Mutations in a helical minibinder against a biotin-requiring enzyme

The site posed the problem of covering greasy side chains along a set of strands and loops while accommodating the glutamates and lysines scattered among them. The target was a biotin-requiring enzyme, or possibly one domain of it, from the Bacteroidota/Chlorobiota group, and the binder was a 67-residue protein that met it with two helices. All structures and effects on binding came from prediction and are presumably sensible estimates, but none was measured.

Target sequence: MKEFKYKINGNEYAVKLNKLEEKEAEVEVNGTTYQVELLTEKKETPRPVVKRVTPVVSAPKASAPSAGGGSKGGIKAPLPGVILDVVVQVGDVVKRGQKVAVLEAMKMENNINSDREGKVLEVKVQKGESILEGTDIVVIG

Starting binder sequence: SHNSKAALMERTKRRIAKETIKLILYYFRLVKKIKSKKEKEKLKEAFLEELEAMLELLVKQIDKEGQ

Structure prediction before any mutation:
Amino acid sequence: MKEFKYKINGNEYAVKLNKLEEKEAEVEVNGTTYQVELLTEKKETPRPVVKRVTPVVSAPKASAPSAGGGSKGGIKAPLPGVILDVVVQVGDVVKRGQKVAVLEAMKMENNINSDREGKVLEVKVQKGESILEGTDIVVIG
Amino acid sequence: SHNSKAALMERTKRRIAKETIKLILYYFRLVKKIKSKKEKEKLKEAFLEELEAMLELLVKQIDKEGQ
């Protein structure tokens, strides 16, 4: 059980972690209680289906917009932490899944990988910087 | 949409709760992968330190937004 107290713009806030278990937690902020629970996924059983015949192939070729091509976007921090390294520079070309930075969180190194391919347009963080979840690290275009 | 003190406090409270809940959900995903009781205790300690650090950053950010 832990309590954290802060004053923000002259107003007091208290965060209480009343319970922290492996699938369930209770957190209280200024008297309001939130129940947090990890929902259990059900494994669905396959149902028998009628026998499959060979389908008639009808696959029209359609031009689809490229999801990654020409799209500008920031690679965001997945959780709060400290930037340990930024391994790309403006002008670098990266591939989907390529590491762009390393973030320390919960005493672990977390690789930050690009979710798209493209050119690094901007590096928005520095080594040693503390950032929150959702902070843009690099912009890929 | 009013700038009353009560409305600001409610928005700030909800923002703090939201960020705390996000971190708790991430903790759940990590701890379920661990089998060792000793390592689960280490992760819990690391989570508490991370929560404190996150709250301090969030507080600073919110304080700057109010100036």
């Amino acid at each position: 059980m832990k309590e954290f107290k802060y004053k923000i713009n002259g107003n007091e806030y208290a965060v209480k972690l009343n319970k922290l278990e492996e699938k369930e937690a209770e957190v209280e902020v200024n008297g309001t209680t939130y129940q947090v629970e990890l929902l259990t996924e059900k494994k669905e059983t396959p149902r028998p289906v009628v026998k499959r015949v060979t389908p008639v192939v009808s696959a029209p070729k359609a031009s689809a917009p490229s999801a990654g091509g020409g799209s500008k976007g920031g690679i965001k921090a997945p959780l709060p932490g400290v930037i340990l390294d930024v391994v790309v520079q403006v002008g670098d070309v990266v591939k989907r899944g390529q590491k762009v930075a390393v973030l320390e969180a919960m005493k672990m190194e977390n690789n930050i990988n690009s979710d798209r391919e493209g050119k690094v347009l901007e590096v928005k963080v520095q080594k040693g910087e503390s950032i929150l979840e959702g902070t843009d690290i690099v912009v890929i275009g | 949409s009013h700038n009353s003190k009560a409305a600001l406090m409610e928005r700030t409270k909800r923002r703090i709760a939201k960020e705390t809940i996000k971190l708790i959900l991430y903790y759940f995903r990590l701890v379920k992968k661990i089998k060792s009781k000793k390592e689960k205790e280490k992760l819990k300690e690391a989570f508490l330190e991370e929560l404190e650090a996150m709250l301090e950053l969030l507080v600073k950010q919110i304080d700057k937004e109010g100036q």

Each round mutated the best design so far and was compared with it.

In round 1, Glu19Tyr in the first helix and Ala53Leu in the second together ranked better than the starting design. Glu19 had sat near the like charge of target Glu133, whereas the tyrosine rested against target Leu132. Ala53 had made no steady contact, and the leucine just reached target Gly81. Binder Glu50 also gained contact with target Pro80. Relief of repulsion and added nonpolar contact were both plausible causes, but their shares could not be separated. Both mutations were carried forward.

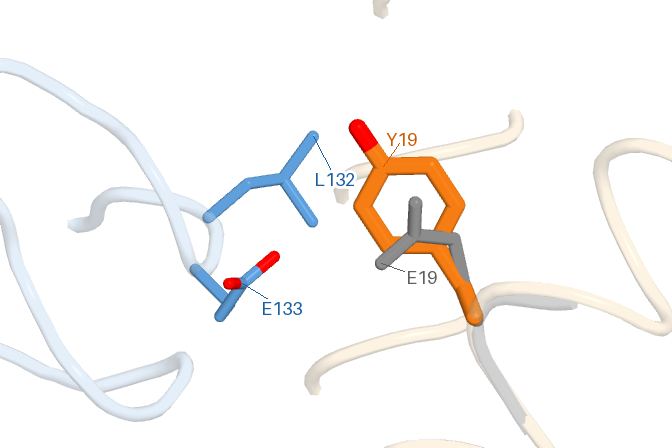
Glu19Tyr beside target Leu132 and Glu133, with the old side chain in gray, the new one in orange and target residues in blue. Throughout, dashed lines are the polar contacts of just the one model drawn; the discussion ignores those that don't recur across predictions.

Round 2 tested Leu53Phe, which scored above the best design so far. Where the leucine had only grazed Gly81, the ring lay against target Pro80, Gly81, Val82 and Ser130. Glycine leaves the backbone exposed, and a broad, flat side chain probably covered this shallow patch more fully than a branched one. Phe53 was kept.

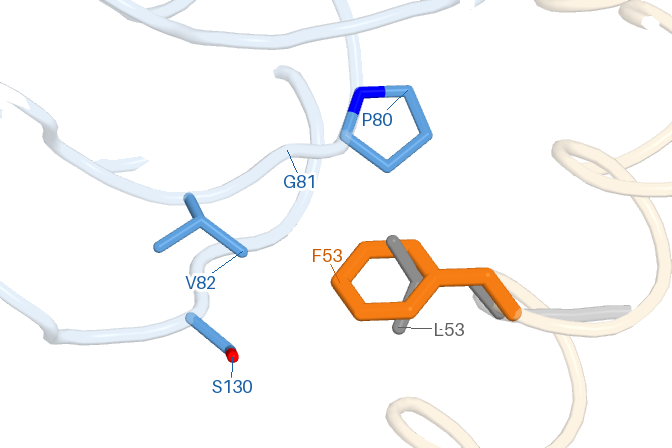
Leu53Phe with target Pro80, Gly81, Val82 and Ser130.

Lys32Val, in round 3, left the ranking about the same. This first-helix position went from brushing target Leu38 to packing against both Leu38 and Lys23. The added contact brought no evident gain in predicted binding, and the lysine stayed.

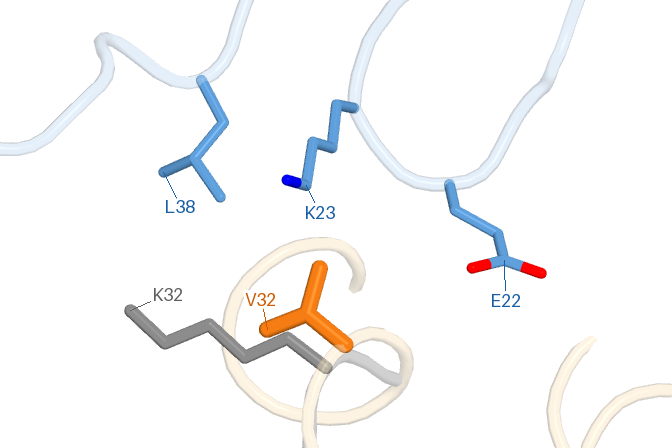
Lys32Val with target Glu22, Lys23 and Leu38.

Round 4 combined Tyr26Ala with Gln61Arg and scored level with the best design so far. In the first helix, the alanine gave up most of the tyrosine's contact with target Leu79. In the second, the arginine lay along target Leu132, which the glutamine had scarcely reached. Binder Leu30 also met target Met106. The mutations could have offset each other or each mattered little, and neither was kept.

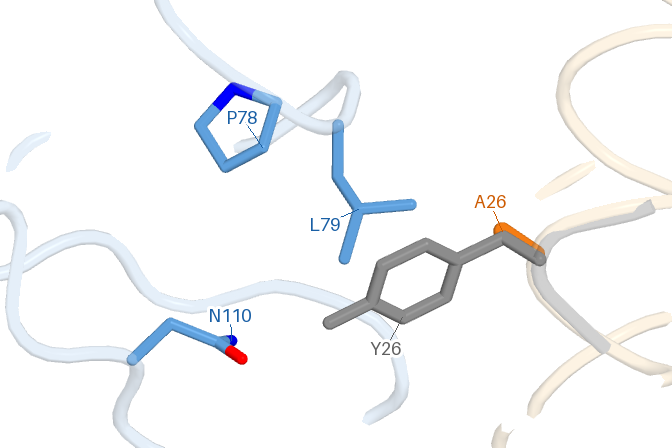
Tyr26Ala with target Pro78, Leu79 and Asn110.

With Thr20Phe, round 5 ranked far worse. The threonine, in the first helix, had rested on target Val27, and the ring reached Val15 and Leu17 as well. Some contacts appeared elsewhere, but binder Ile24 lost target Val27, and binder Glu50 lost target Pro80 and Ala105. The ring was probably too bulky for this spot on the strands and shifted the binder, disturbing even the other helix. Thr20 was retained.

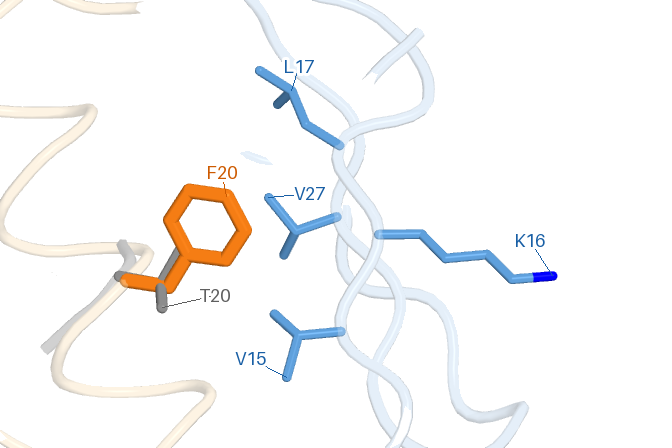
Thr20Phe with target Val15, Lys16, Leu17 and Val27.

Round 6 introduced Ile62Lys near the end of the second helix, and the design scored below the best so far. The lysine still lay against target Ile8, and its backbone gained a hydrogen bond to target Asn9, so the contacts did not explain the decline. A flexible, charged side chain may simply have been a poorer partner for Ile8 than another isoleucine. The mutation was dropped.

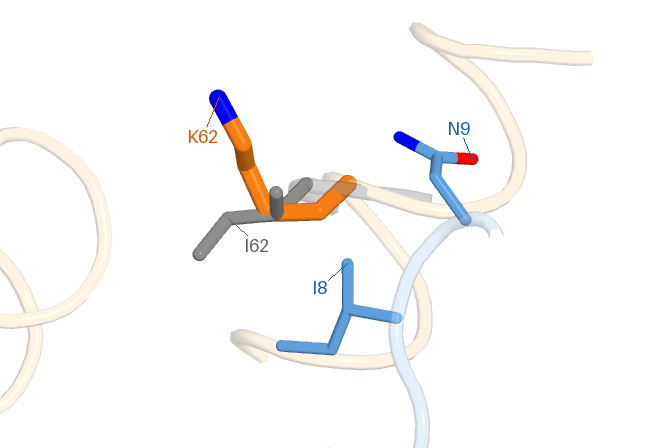
Ile62Lys with target Ile8 and Asn9.

Phe28Gln made no appreciable difference to the ranking in round 7. The first-helix ring had spread across target Glu22 through Ala25 and Val36 through Leu38. The glutamine kept contact with Glu22, Lys23 and Leu38 and formed hydrogen bonds to the backbone of target Glu21 and Glu24, while binder Leu25 reached target Leu38. Polar bonding seemed to substitute for some of the lost packing, but Phe28 remained.

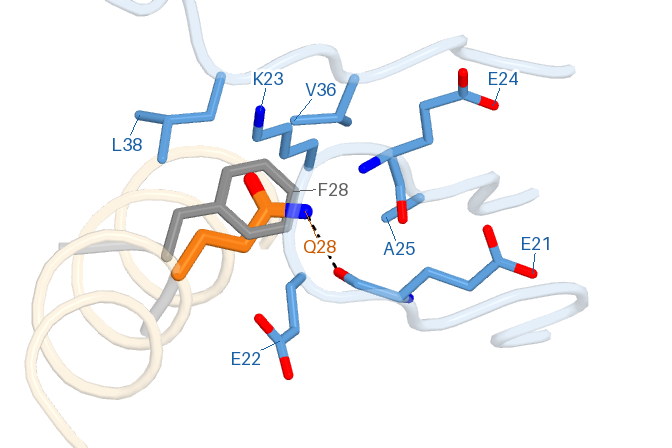
Phe28Gln with target Glu21 through Ala25, Val36 and Leu38.

Round 8, Phe53Ala, ranked worse. Returning to the original alanine removed the contacts with target Pro80, Gly81, Val82 and Ser130 and left no steady replacement. Because nothing else was mutated, this supported the inference that covering the patch contributed to predicted binding. The phenylalanine stayed.

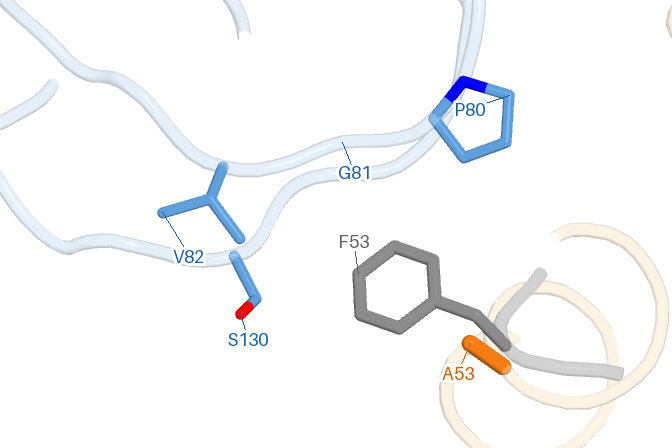
Phe53Ala with target Pro80, Gly81, Val82 and Ser130.

In round 9, Phe53Tyr and Leu57Phe together scored far below the best design so far. The tyrosine formed a hydrogen bond to target Ser130 but lost the phenylalanine's packing. One helical turn away, Leu57 had touched target Ser130, Ile131 and Leu132, and its replacement kept only Leu132. Binder Leu23 and Glu50 also lost target Pro80, and binder Leu58 lost target Leu132. Two enlarged neighbors may have crowded the helix off this patch, although neither could be blamed individually. Both were discarded.

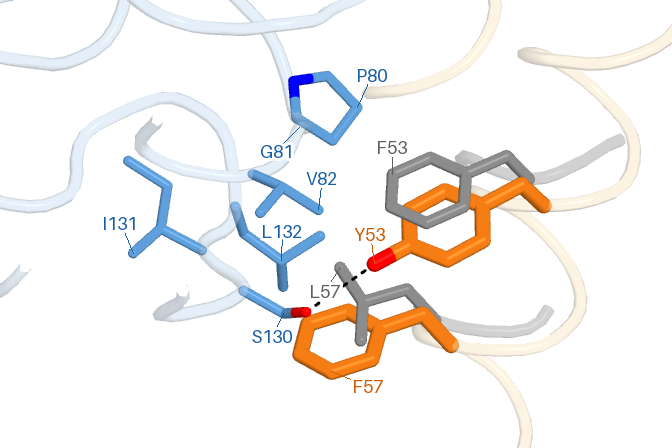
Phe53Tyr and Leu57Phe with target Pro80, Gly81, Val82, Ser130, Ile131 and Leu132.

The ranking held steady with Glu49Asp in round 10. The shorter acid preserved the salt bridge from the second helix to target Lys107 and also lay against that lysine. Either length apparently suited the pairing, and Glu49 was left in place.

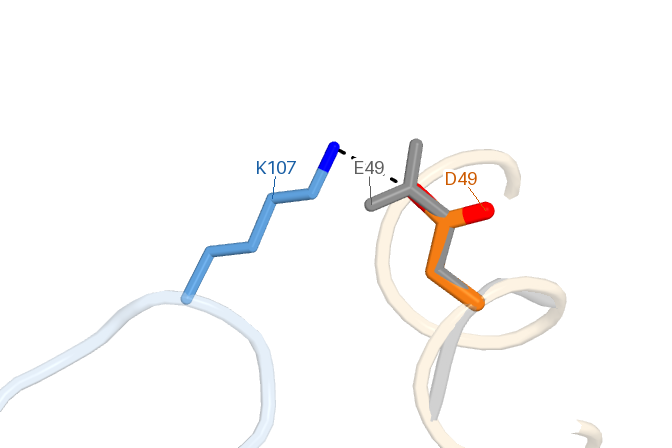
Glu49Asp with target Lys107.

Round 11 made the neighboring mutation Glu50Lys, which ranked far worse. The glutamate had fitted against target Pro80, Ala105 and Met106 and formed a hydrogen bond to the Met106 backbone. The lysine kept only the packing against Met106, and binder Ile16, Ile24 and Ala46 lost contacts too. A lysine side chain cannot accept a hydrogen bond as a carboxylate can, and its positive charge near target Lys107 may have added to the cost. Glu50 was retained.

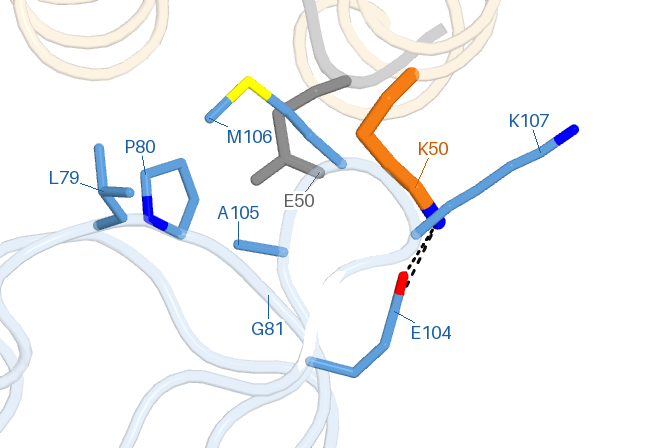
Glu50Lys with target Leu79 through Gly81 and Glu104 through Lys107.

Tyr26Asn, in round 12, scored on a par with the best design so far. The smaller, polar asparagine still rested against target Leu79, suggesting that this loop contact did not need an aromatic ring. The mutation was not adopted.

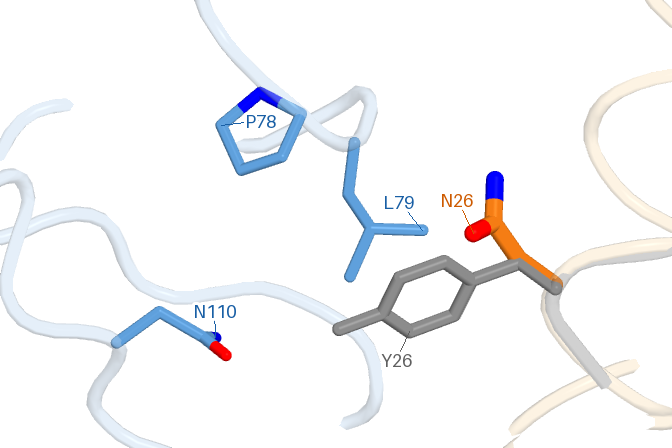
Tyr26Asn with target Pro78, Leu79 and Asn110.

Round 13 tested Tyr26Ala alone, and it ranked about the same. As in round 4, the contact with target Leu79 faded and binder Leu30 met target Met106. The tyrosine therefore seemed dispensable, and Gln61Arg had probably not been masking a loss in that earlier pair. With nothing gained, Tyr26 stayed.

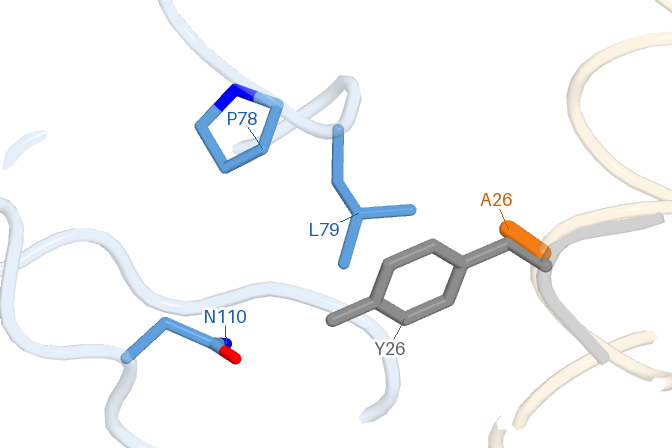
Tyr26Ala with target Pro78, Leu79 and Asn110.

In round 14, Thr20Ser ranked neither better nor worse. Without the threonine's methyl group, the side chain made only glancing contact with target Val27. Set beside the phenylalanine result, this suggested that staying small mattered more here than the contact itself. The serine was not carried forward.

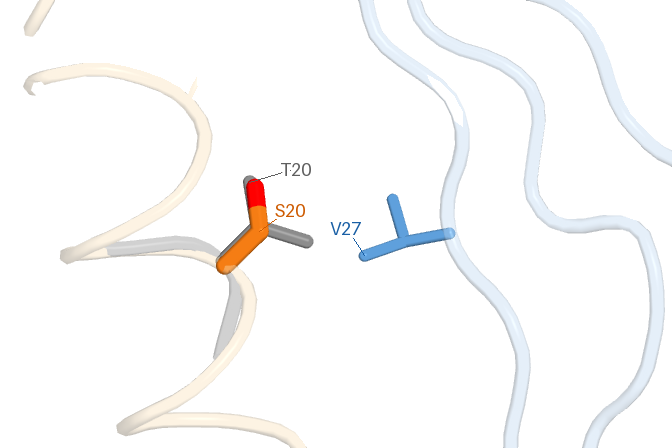
Thr20Ser with target Val27.

Round 15 brought Glu56Gln, with essentially no change in ranking. The glutamate, in the second helix, had leaned against target Tyr6, which the neutral amide hardly reached. Neither the charge nor the closer contact appeared important, and the design kept Glu56.

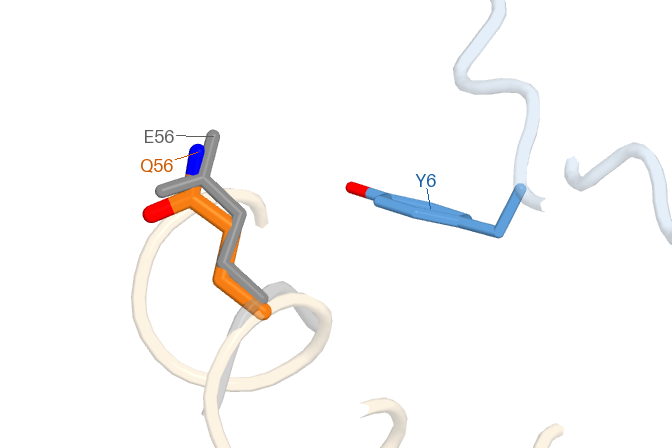
Glu56Gln with target Tyr6.

The pair Leu51Lys and Phe53Lys ranked far worse in round 16. Leu51 had sat against target Phe4, whereas Lys51 only skimmed Phe4 and Leu17. Lys53 made no steady contact with the patch around target Pro80. Binder Tyr26 gained a hydrogen bond to target Glu133, but binder Ile24, Glu50 and Leu55 lost their respective contacts with target Val27, Pro80 and Phe4. Charged groups were probably ill suited to these largely nonpolar surfaces, though the loss could not be apportioned between the mutations. Neither was kept.

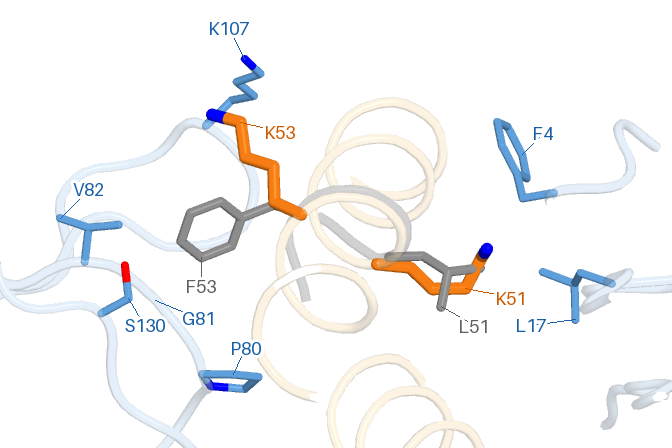
Phe53Lys and Leu51Lys with target Phe4, Leu17, Pro80, Gly81, Val82, Lys107 and Ser130.

Lys5Arg, in round 17, scored much like the best design so far. Near the start of the first helix, the arginine formed a hydrogen bond to target Asn11, which the lysine had only brushed. A bond at the edge of the interface may add little where water competes for the same groups, and the mutation was not adopted.

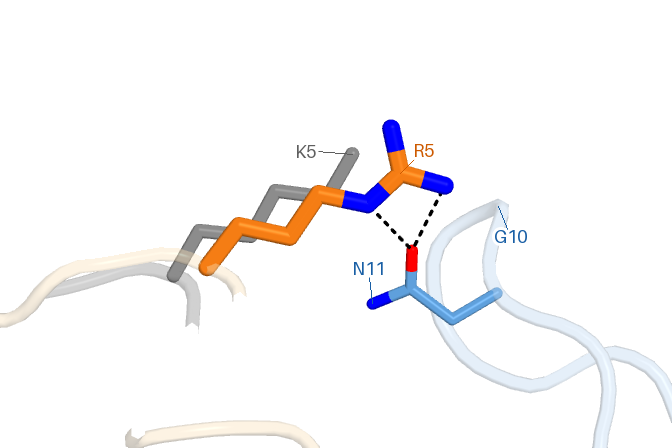
Lys5Arg with target Gly10 and Asn11.

The best design overall was that of round 2, which differed from the start by Glu19Tyr and Ala53Phe. It ranked far better than the starting design, and its interface was predicted with confidence.

Final binder sequence: SHNSKAALMERTKRRIAKYTIKLILYYFRLVKKIKSKKEKEKLKEAFLEELEFMLELLVKQIDKEGQ

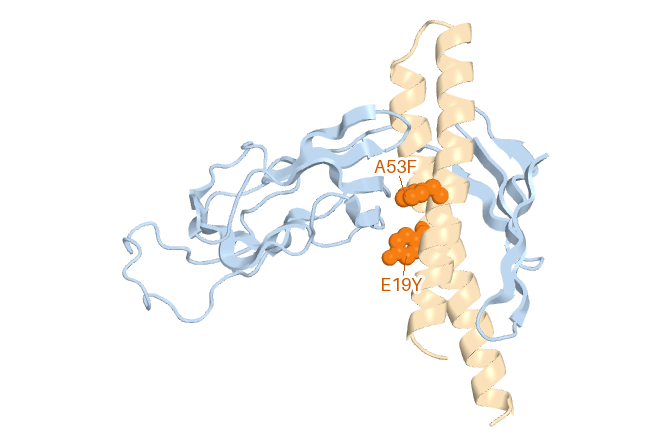
The final complex, with the target in pale blue, the binder in pale orange and the side chains that differ from the start as orange spheres.

The predictions favored a binder that covered the target's Pro80 and Met106 loops with its second helix. The clearest preferences were phenylalanine at binder position 53, lying over target Pro80, Gly81, Val82 and Ser130, and glutamate at 50, bonding to the target's Met106 backbone. They also favored a small residue at 20, facing target Val27, and isoleucine over lysine at 62, facing target Ile8. Tyrosine at 19 and leucines at 51 and 57 belonged to the favored arrangement, but were tested only in paired mutations. Either acid served at 49, opposite target Lys107, while binder positions 5, 26, 28, 32, 56 and probably 61 tolerated the replacements tried.

The predictions argued against bulk at 20, alanine at 53, lysine at 50 or 62, paired lysines at 51 and 53, and enlarging 53 and 57 together. Added hydrogen bonds did not by themselves improve predicted binding, and every large decline came with lost contacts beyond the mutated positions, suggesting that a side chain had to fit without unseating the rest of the binder.